The target is bacterial large ribosomal subunit protein uL24, with the sequence: MKIKKDDNVLVIAGKDRGKTGKVRLVYTAKNRVLVDGVNMAKKHSKARGQVKQAGIIEREAPIEASNVMLLCSKCNKPSRLGDRRLADGKKVRVCKSCGEVID

The starting nanobody, numbered sequentially along its chain, is: EVQLLESGGGEVQPGGSLRLSCAASGFSVSNVLMSWYRQAPGKQREWVSHIFSDDFIQYAESVKGRFTISRDNAKNTLYLQMSSLRAEDTAVYYCARISFSKYGVTYVWGQGTLVTVKP

Here is the predicted structure of the unmutated complex.
């Protein structure tokens, strides 16, 4: 998976198509991501400790990583990611649209 | 200094057409992600259309084939041509600029223009 925590992404498929947000978590083994404000789901919450209220809360649920594209801040559009090896052998991500290294 | 001003809203009969305009100042509409959103009374703001710096365009399924987003770089203005209007299209329509940084996604909104589709 090439999408990483803190990337800005556009949702390109599914019920949240068109939404944008920052990636908060990546679930690499499942090829899923959790994106701020995307795929909001209701969850029953129990009262715990000093919290006096139980009820329904909204939390982000993961979505398929294939349903998002990177929003590249250098070329200002959704882009696919590629790989490049640096001289020291480290692998970095690059924007396939403009060729810039994505950090 | 960055400002967006929507216009072109009004009352229209079902099946009618309107063109919304969004005049931008303080930045170029050609270099950023520009969008239309709408908000019906009592509902959450919903996405309508994106146009990207390379003129790649997306539409919400509910408006696809009826609405056309465009921009005029010389006038620094974003447009939404709406046709085959329906009662469910009644909403305040907002123009937005969307920017990306290490801190996330930032929206600049206009004040909105009301579109009312009446029977």

All structures and binding outcomes here are computed predictions, and none has been checked by experiment.

The first mutant changes the binder's tyrosine 59 to arginine, in CDR2, and is disfavored by the calculation. Tyr59 makes a backbone hydrogen bond to the target's Arg17, whereas the mutant cannot be placed reliably on the target. Arginine has the same backbone atoms, so the likely trouble is the lost ring or a positive charge brought toward Arg17. The starting sequence remains the working design.

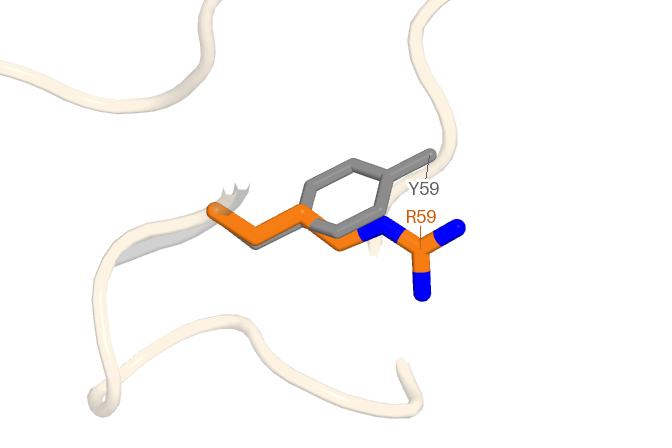
Tyrosine 59 to arginine is overlaid on the earlier pose, with the old side chain gray and the new one orange; target residues, blue in close-ups, are too distant to appear here. Here and below, any dashes link polar atoms that lie close in one sampled model; a bond that most other predictions lack is treated as absent in the text.

Changing phenylalanine 52 to methionine, also in CDR2, gives a poorer predicted binder. The ring rests against Leu10 and Pro78, nonpolar residues on strands of the target. With methionine no dependable complex emerges, which suggests that a flexible chain does not substitute for the ring simply by being hydrophobic.

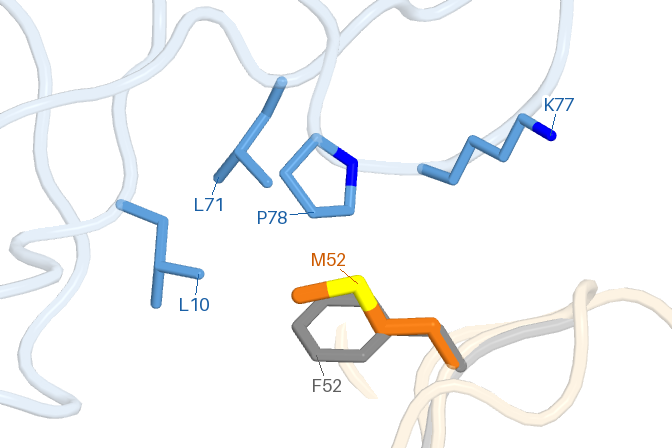
Phenylalanine 52 to methionine is overlaid on the earlier pose, beside target Leu10, Leu71, Lys77 and Pro78.

The CDR2 mutation of glutamine 58 to leucine is predicted to boost binding. Glutamine only grazes the target's Leu10, Ile12 and Arg17, and leucine is likewise in light contact with Leu10 and Arg17. No new interaction accounts for the gain, although a nonpolar side chain plausibly suits the surroundings of Leu10 better than an amide does. Leu58 enters the working design.

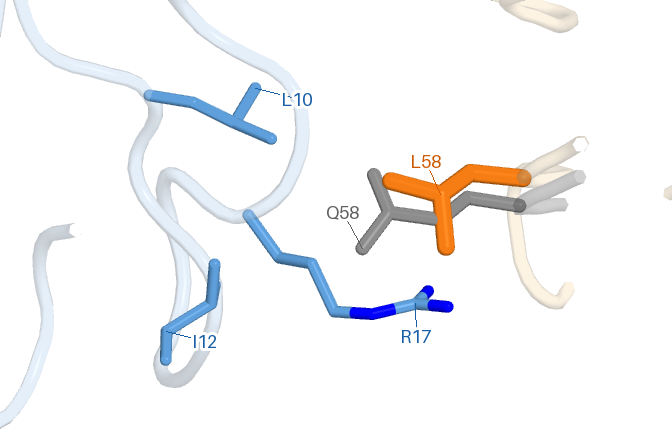
Glutamine 58 to leucine is shown with target Leu10, Ile12 and Arg17.

In CDR3, tyrosine 103 to phenylalanine is combined with glycine 104 to alanine, and the calculation disfavors the pair. Phe103 gains a backbone hydrogen bond to the target's Lys22, which tyrosine only brushes, while Ala104 stays marginal to the interface. Elsewhere, the binder's Val105 loses its contact with target Thr20, and its Lys64 comes near the like charge of target Arg17. These costs may outweigh the new bond, but neither mutation can be blamed alone.

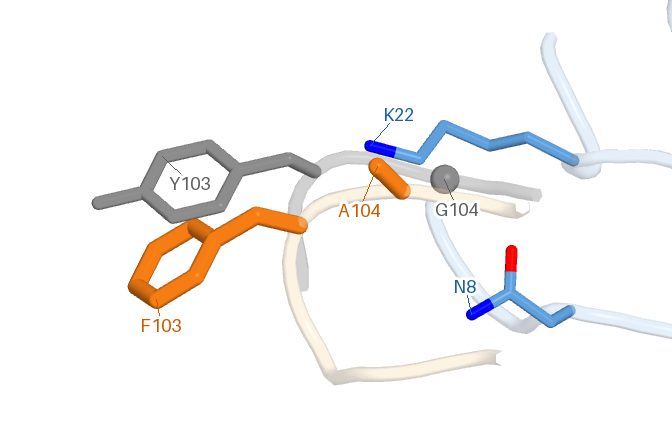
Tyrosine 103 to phenylalanine and glycine 104 to alanine are shown with target Asn8 and Lys22.

A CDR3 mutant carrying phenylalanine 100 to tyrosine and serine 101 to leucine is a far poorer predicted binder. In the working design, Phe100 lies against the target's Asn8, Leu71, Cys72, Ser73 and Asn76, and the backbone of Ser101 hydrogen bonds to Asn8. The mutant has no trustworthy binding geometry. This closely fitted segment may lack room for the added hydroxyl, the larger leucine, or both.

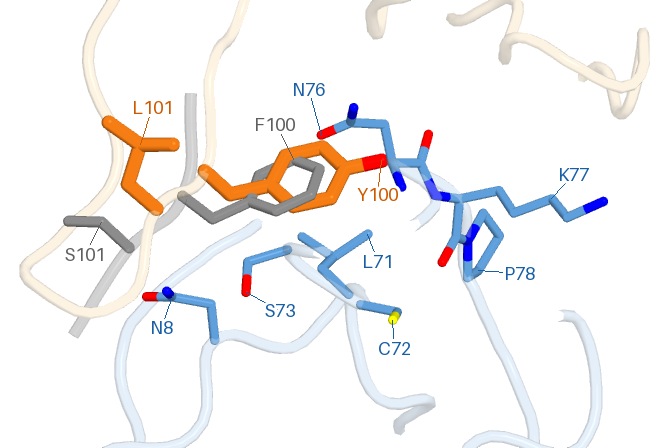
Phenylalanine 100 to tyrosine and serine 101 to leucine appear among target residues including Asn8, Leu71 and Asn76.

Pairing phenylalanine 100 to valine with valine 105 to tyrosine is predicted to diminish binding. Val100 still meets the target's Asn8, Leu71 and Ser73 but no longer reaches Cys72 or Asn76. Tyr105 keeps valine's contacts with target Asn8, Thr20 and Gly21, adds Leu71, and hydrogen bonds to the backbone of Val9 and Gly21. The binder's Ser53, however, loses its bond to the Asn76 backbone. The gains at 105 apparently fail to repay the losses around Asn76.

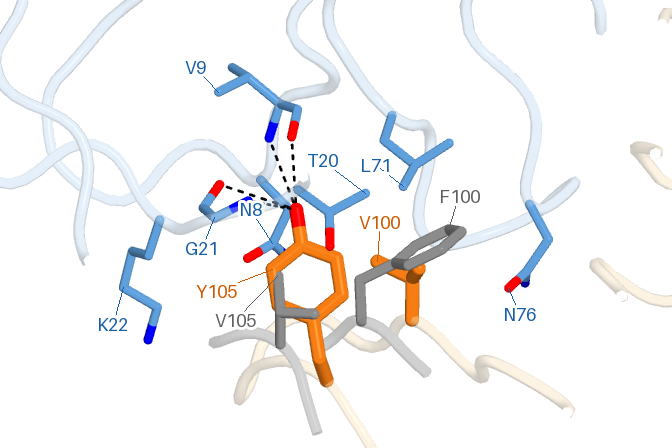
Phenylalanine 100 to valine and valine 105 to tyrosine appear with target residues including Asn8, Val9, Gly21, Leu71 and Asn76.

Mutating tyrosine 59 to phenylalanine leaves predicted binding about the same, and the working design keeps tyrosine. The backbone hydrogen bond to the target's Arg17 survives. Set beside the arginine mutant, this suggests that the hydroxyl is dispensable and that either uncharged ring serves.

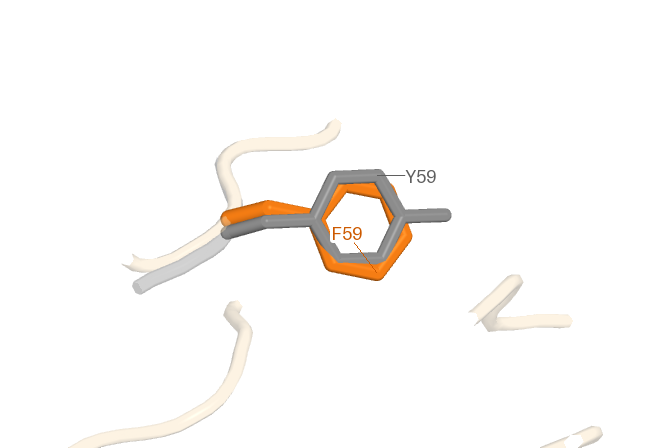
Tyrosine 59 to phenylalanine is shown with no target residue near enough to draw.

Asparagine 31 to tyrosine in CDR1, together with serine 53 to tyrosine in CDR2, is disfavored by the calculation. Position 31 retains its backbone hydrogen bond to the target's Asn76. Ser53 bonds to the backbone of target Cys75 and Asn76, but Tyr53 merely skims them. That loss may explain the result, despite new contacts from binder Phe52 to target Leu71 and from binder Phe56 to target Pro78.

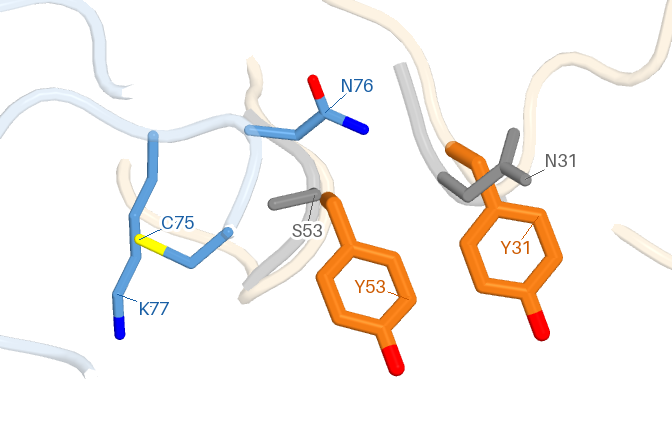
Asparagine 31 to tyrosine and serine 53 to tyrosine are shown with target Cys75, Asn76 and Lys77.

With glycine 104 to alanine and valine 105 to glutamate, the nanobody becomes a poorer predicted binder. Glu105 touches and hydrogen bonds to the target's Thr20 but gives up valine's fit against Asn8 and Gly21. Binder Phe100 trades target Asn76 for Thr20, and binder Lys64 again approaches target Arg17. A carboxylate is costly to strip of water and may suit this site poorly, though the alanine could also contribute.

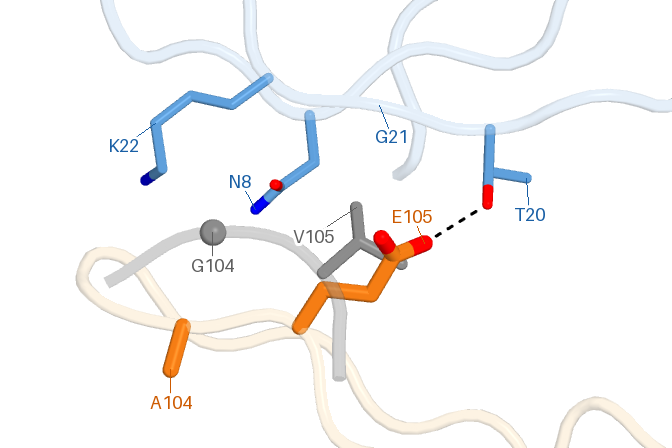
Glycine 104 to alanine and valine 105 to glutamate are shown with target Asn8, Thr20, Gly21 and Lys22.

Changing leucine 58 to glutamate is predicted to diminish binding sharply. Leucine sits lightly against the target's Leu10 and Arg17, while the mutant yields no credible arrangement of the complex. Although Arg17 might seem to invite an acid, the penalty for placing a charge beside Leu10 probably matters more.

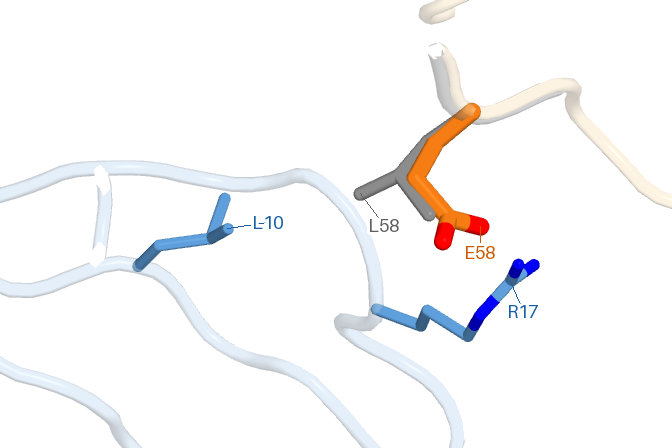
Leucine 58 to glutamate is overlaid on the earlier pose, beside target Leu10 and Arg17.

Histidine 50 to serine, in CDR2, is disfavored by the calculation. Histidine hydrogen bonds to the backbone of the target's Gly18, whereas serine makes no lasting contact with the target. The binder's Ser53 also loses its bond to the backbone of target Cys75, so the effect seems to spread along CDR2.

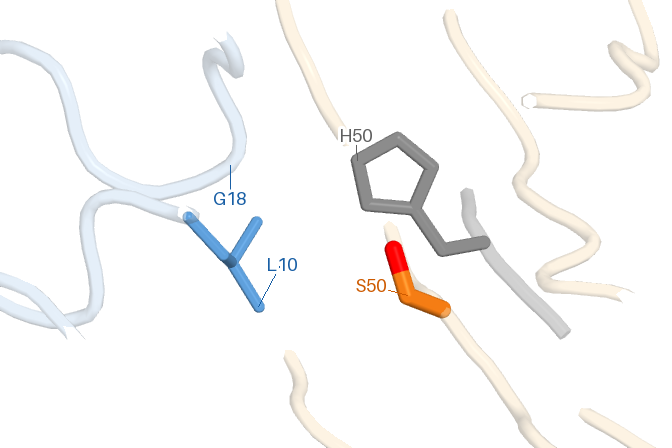
Histidine 50 to serine is shown with target Leu10 and Gly18.

Valine 105 to isoleucine and tyrosine 107 to phenylalanine, both in CDR3, together give a better predicted binder. Ile105 covers the same target residues as valine, namely Asn8, Thr20 and Gly21. Phe107 forfeits tyrosine's hydrogen bond to Thr20 and stays only in glancing contact. The slightly larger isoleucine may fill its site better, but the two effects cannot be separated. Both mutations join the working design.

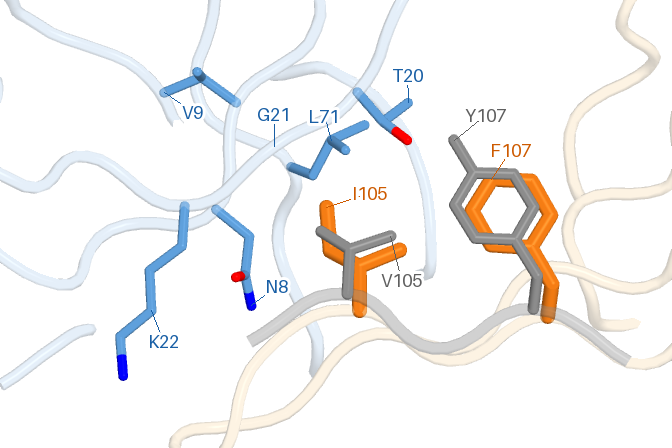
Valine 105 to isoleucine and tyrosine 107 to phenylalanine appear with target residues including Asn8, Thr20 and Gly21.

The mutation of phenylalanine 52 to serine is favored by the calculation and is carried forward. The ring presses on the target's Leu10, Lys77 and Pro78, while serine scarcely reaches the latter two. Other binder residues make up the difference, with Leu33 settling on Pro78, His50 on Leu10 and Phe56 on target Ile12. Removing the bulk appears to let these neighbors seat more closely, even though binder Ser53 loses its bonds to the backbone of target Cys75 and Asn76.

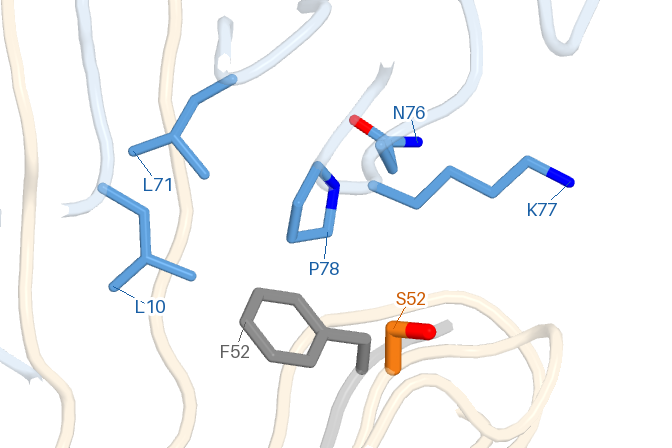
Phenylalanine 52 to serine is shown with target Leu10, Leu71, Asn76, Lys77 and Pro78.

Changing histidine 50 to valine makes little difference to predicted binding, so histidine stays. Valine gives up histidine's contacts with the target's Leu10 and Gly18, including the hydrogen bond, and binder Leu58 also parts from Leu10. The contacts do not explain why this is tolerated when serine, tested in an earlier working design, is not.

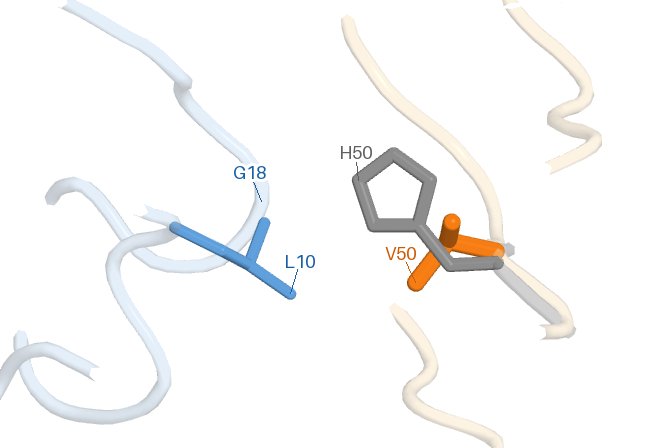
Histidine 50 to valine is shown with target Leu10 and Gly18.

Combining glycine 104 to serine with isoleucine 105 to glutamine is predicted to diminish binding. Position 104 remains at the edge of the target's Asn8. Gln105 hydrogen bonds to target Thr20 but abandons Asn8 and Gly21, and binder Phe100 loses contact with target Lys77. The resemblance to glutamate suggests that a long polar side chain fits poorly even without a charge, although Gly104 is replaced in both mutants.

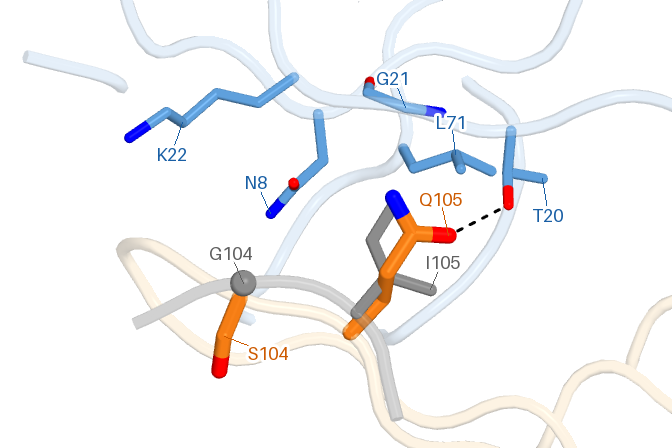
Glycine 104 to serine and isoleucine 105 to glutamine appear with target residues including Asn8, Thr20 and Gly21.

Serine 52 to isoleucine yields a poorer predicted binder. Isoleucine meets the target's Pro78 more fully than serine does, but the binder's Leu33, His50 and Asp54 lose their packing against target Pro78, Leu10 and Lys77, respectively. This partly reverses the changes seen with serine and supports the inference that bulk at 52 obstructs its neighbors.

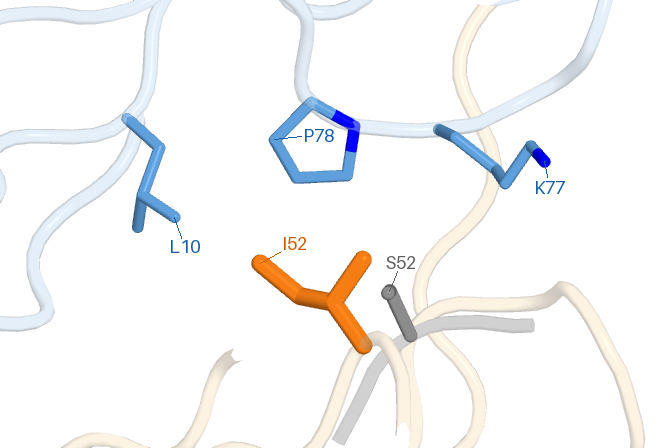
Serine 52 to isoleucine is shown with target Leu10, Lys77 and Pro78.

A mutant with serine 53 to tryptophan and phenylalanine 100 to tyrosine is disfavored by the calculation. Where serine has little contact, Trp53 leans on the target's Lys77 and hydrogen bonds to the Cys75 backbone. Tyr100 adds bonds to the backbone of target Asn76 and Lys77. Meanwhile, binder Phe56 shifts from target Ile12 to Leu10, and binder Leu58 loses Leu10. The new polar bonds may come at the expense of the hydrophobic fit nearby.

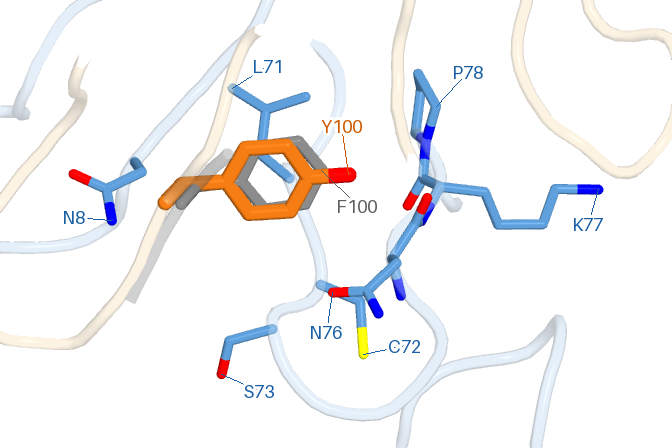
Phenylalanine 100 to tyrosine appears among target residues including Asn8, Leu71, Asn76 and Lys77.

Valine 32 to serine in CDR1, made with phenylalanine 56 to methionine in CDR2, is predicted to boost binding. Position 32 only brushes the target's Asn76 in either form. Met56 keeps the ring's contacts with target Met69 and Pro78 but not Ile12. The binder's Lys64 no longer lies close to target Arg17, which may relieve repulsion, though the benefit cannot be assigned to either mutation. The working design takes both.

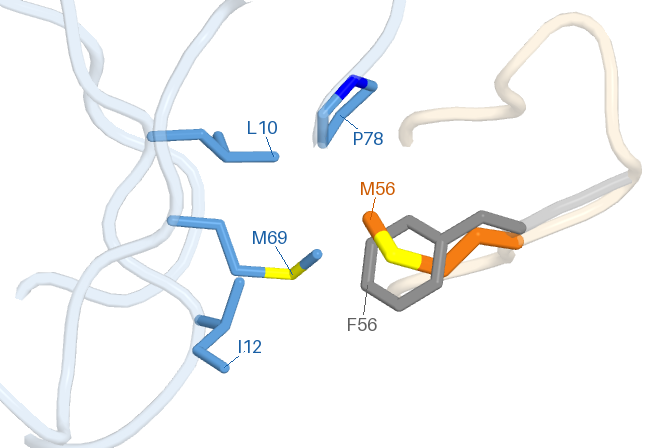
Phenylalanine 56 to methionine is shown with target Leu10, Ile12, Met69 and Pro78.

Mutating leucine 58 to phenylalanine gives a poorer predicted binder. Leucine now nestles against the target's Leu10, Ile12 and Arg17, and the ring keeps only the first two. Binder Tyr59 loses its backbone bond to Arg17, while binder Ser52 and Met56 come away from target Pro78. The site seems to select for size and shape as well as nonpolar character.

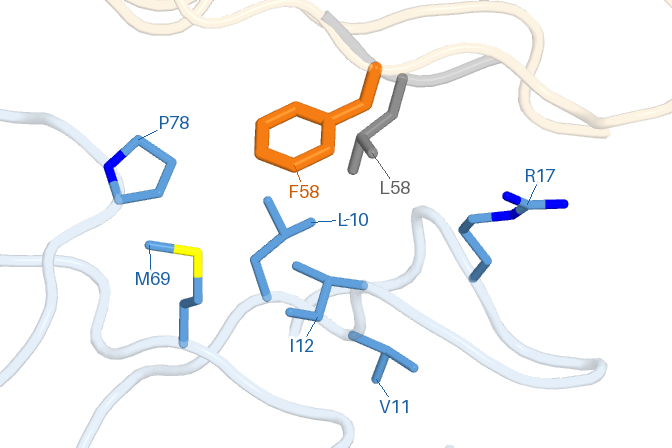
Leucine 58 to phenylalanine appears with target residues including Leu10, Ile12, Arg17 and Pro78.

The best design overall carries Ser32, Ser52, Met56, Leu58, Ile105 and Phe107, and is a far better predicted binder than the start, with a confidently modelled interface. Its sequence is: EVQLLESGGGEVQPGGSLRLSCAASGFSVSNSLMSWYRQAPGKQREWVSHISSDDMILYAESVKGRFTISRDNAKNTLYLQMSSLRAEDTAVYYCARISFSKYGITFVWGQGTLVTVKP

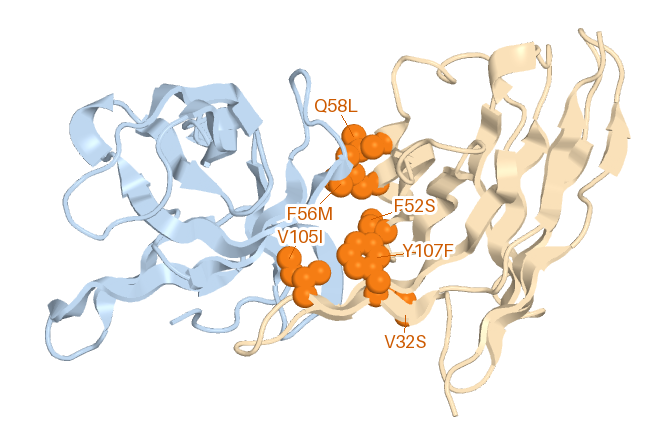
The final complex is shown with the target pale blue, the binder pale orange, and the side chains that differ from the start as orange spheres.

Against uL24, the predictions favor moderately sized nonpolar side chains over the target patch formed by Leu10, Ile12, Met69 and Pro78. The binder's Leu58 and Met56 supply them, and a small serine at 52 appears to leave room for a close fit. In CDR3, the preferred combination is Phe100, spanning the target from Asn8 to Leu71 and Asn76, with a branched aliphatic residue at 105 against target Asn8, Thr20 and Gly21. Every mutant that replaces Phe100 or Gly104 is disfavored, although each also carries a second mutation.

Around these sites, the modelled binder rests framework Trp47 on target Arg17 and Gly18, and forms salt bridges from Asp54 to target Lys77 and from Glu61 to Arg17, none of them probed by mutation. The backbones of binder Tyr59 and Ser101 bond to target Arg17 and Asn8. Position 59 accepts tyrosine or phenylalanine, and position 50 histidine or valine.

The predictions argue against glutamate or phenylalanine at binder position 58, arginine at 59, serine at 50 and bulk at 52. Less certainly, since the evidence comes from paired mutations, they also disfavor large aromatics at 53 and long polar residues at 105. Added hydrogen bonds repeatedly fail to improve predicted binding when existing packing is lost, so the calculation rewards side chains that fit their own site while letting their neighbors reach the target.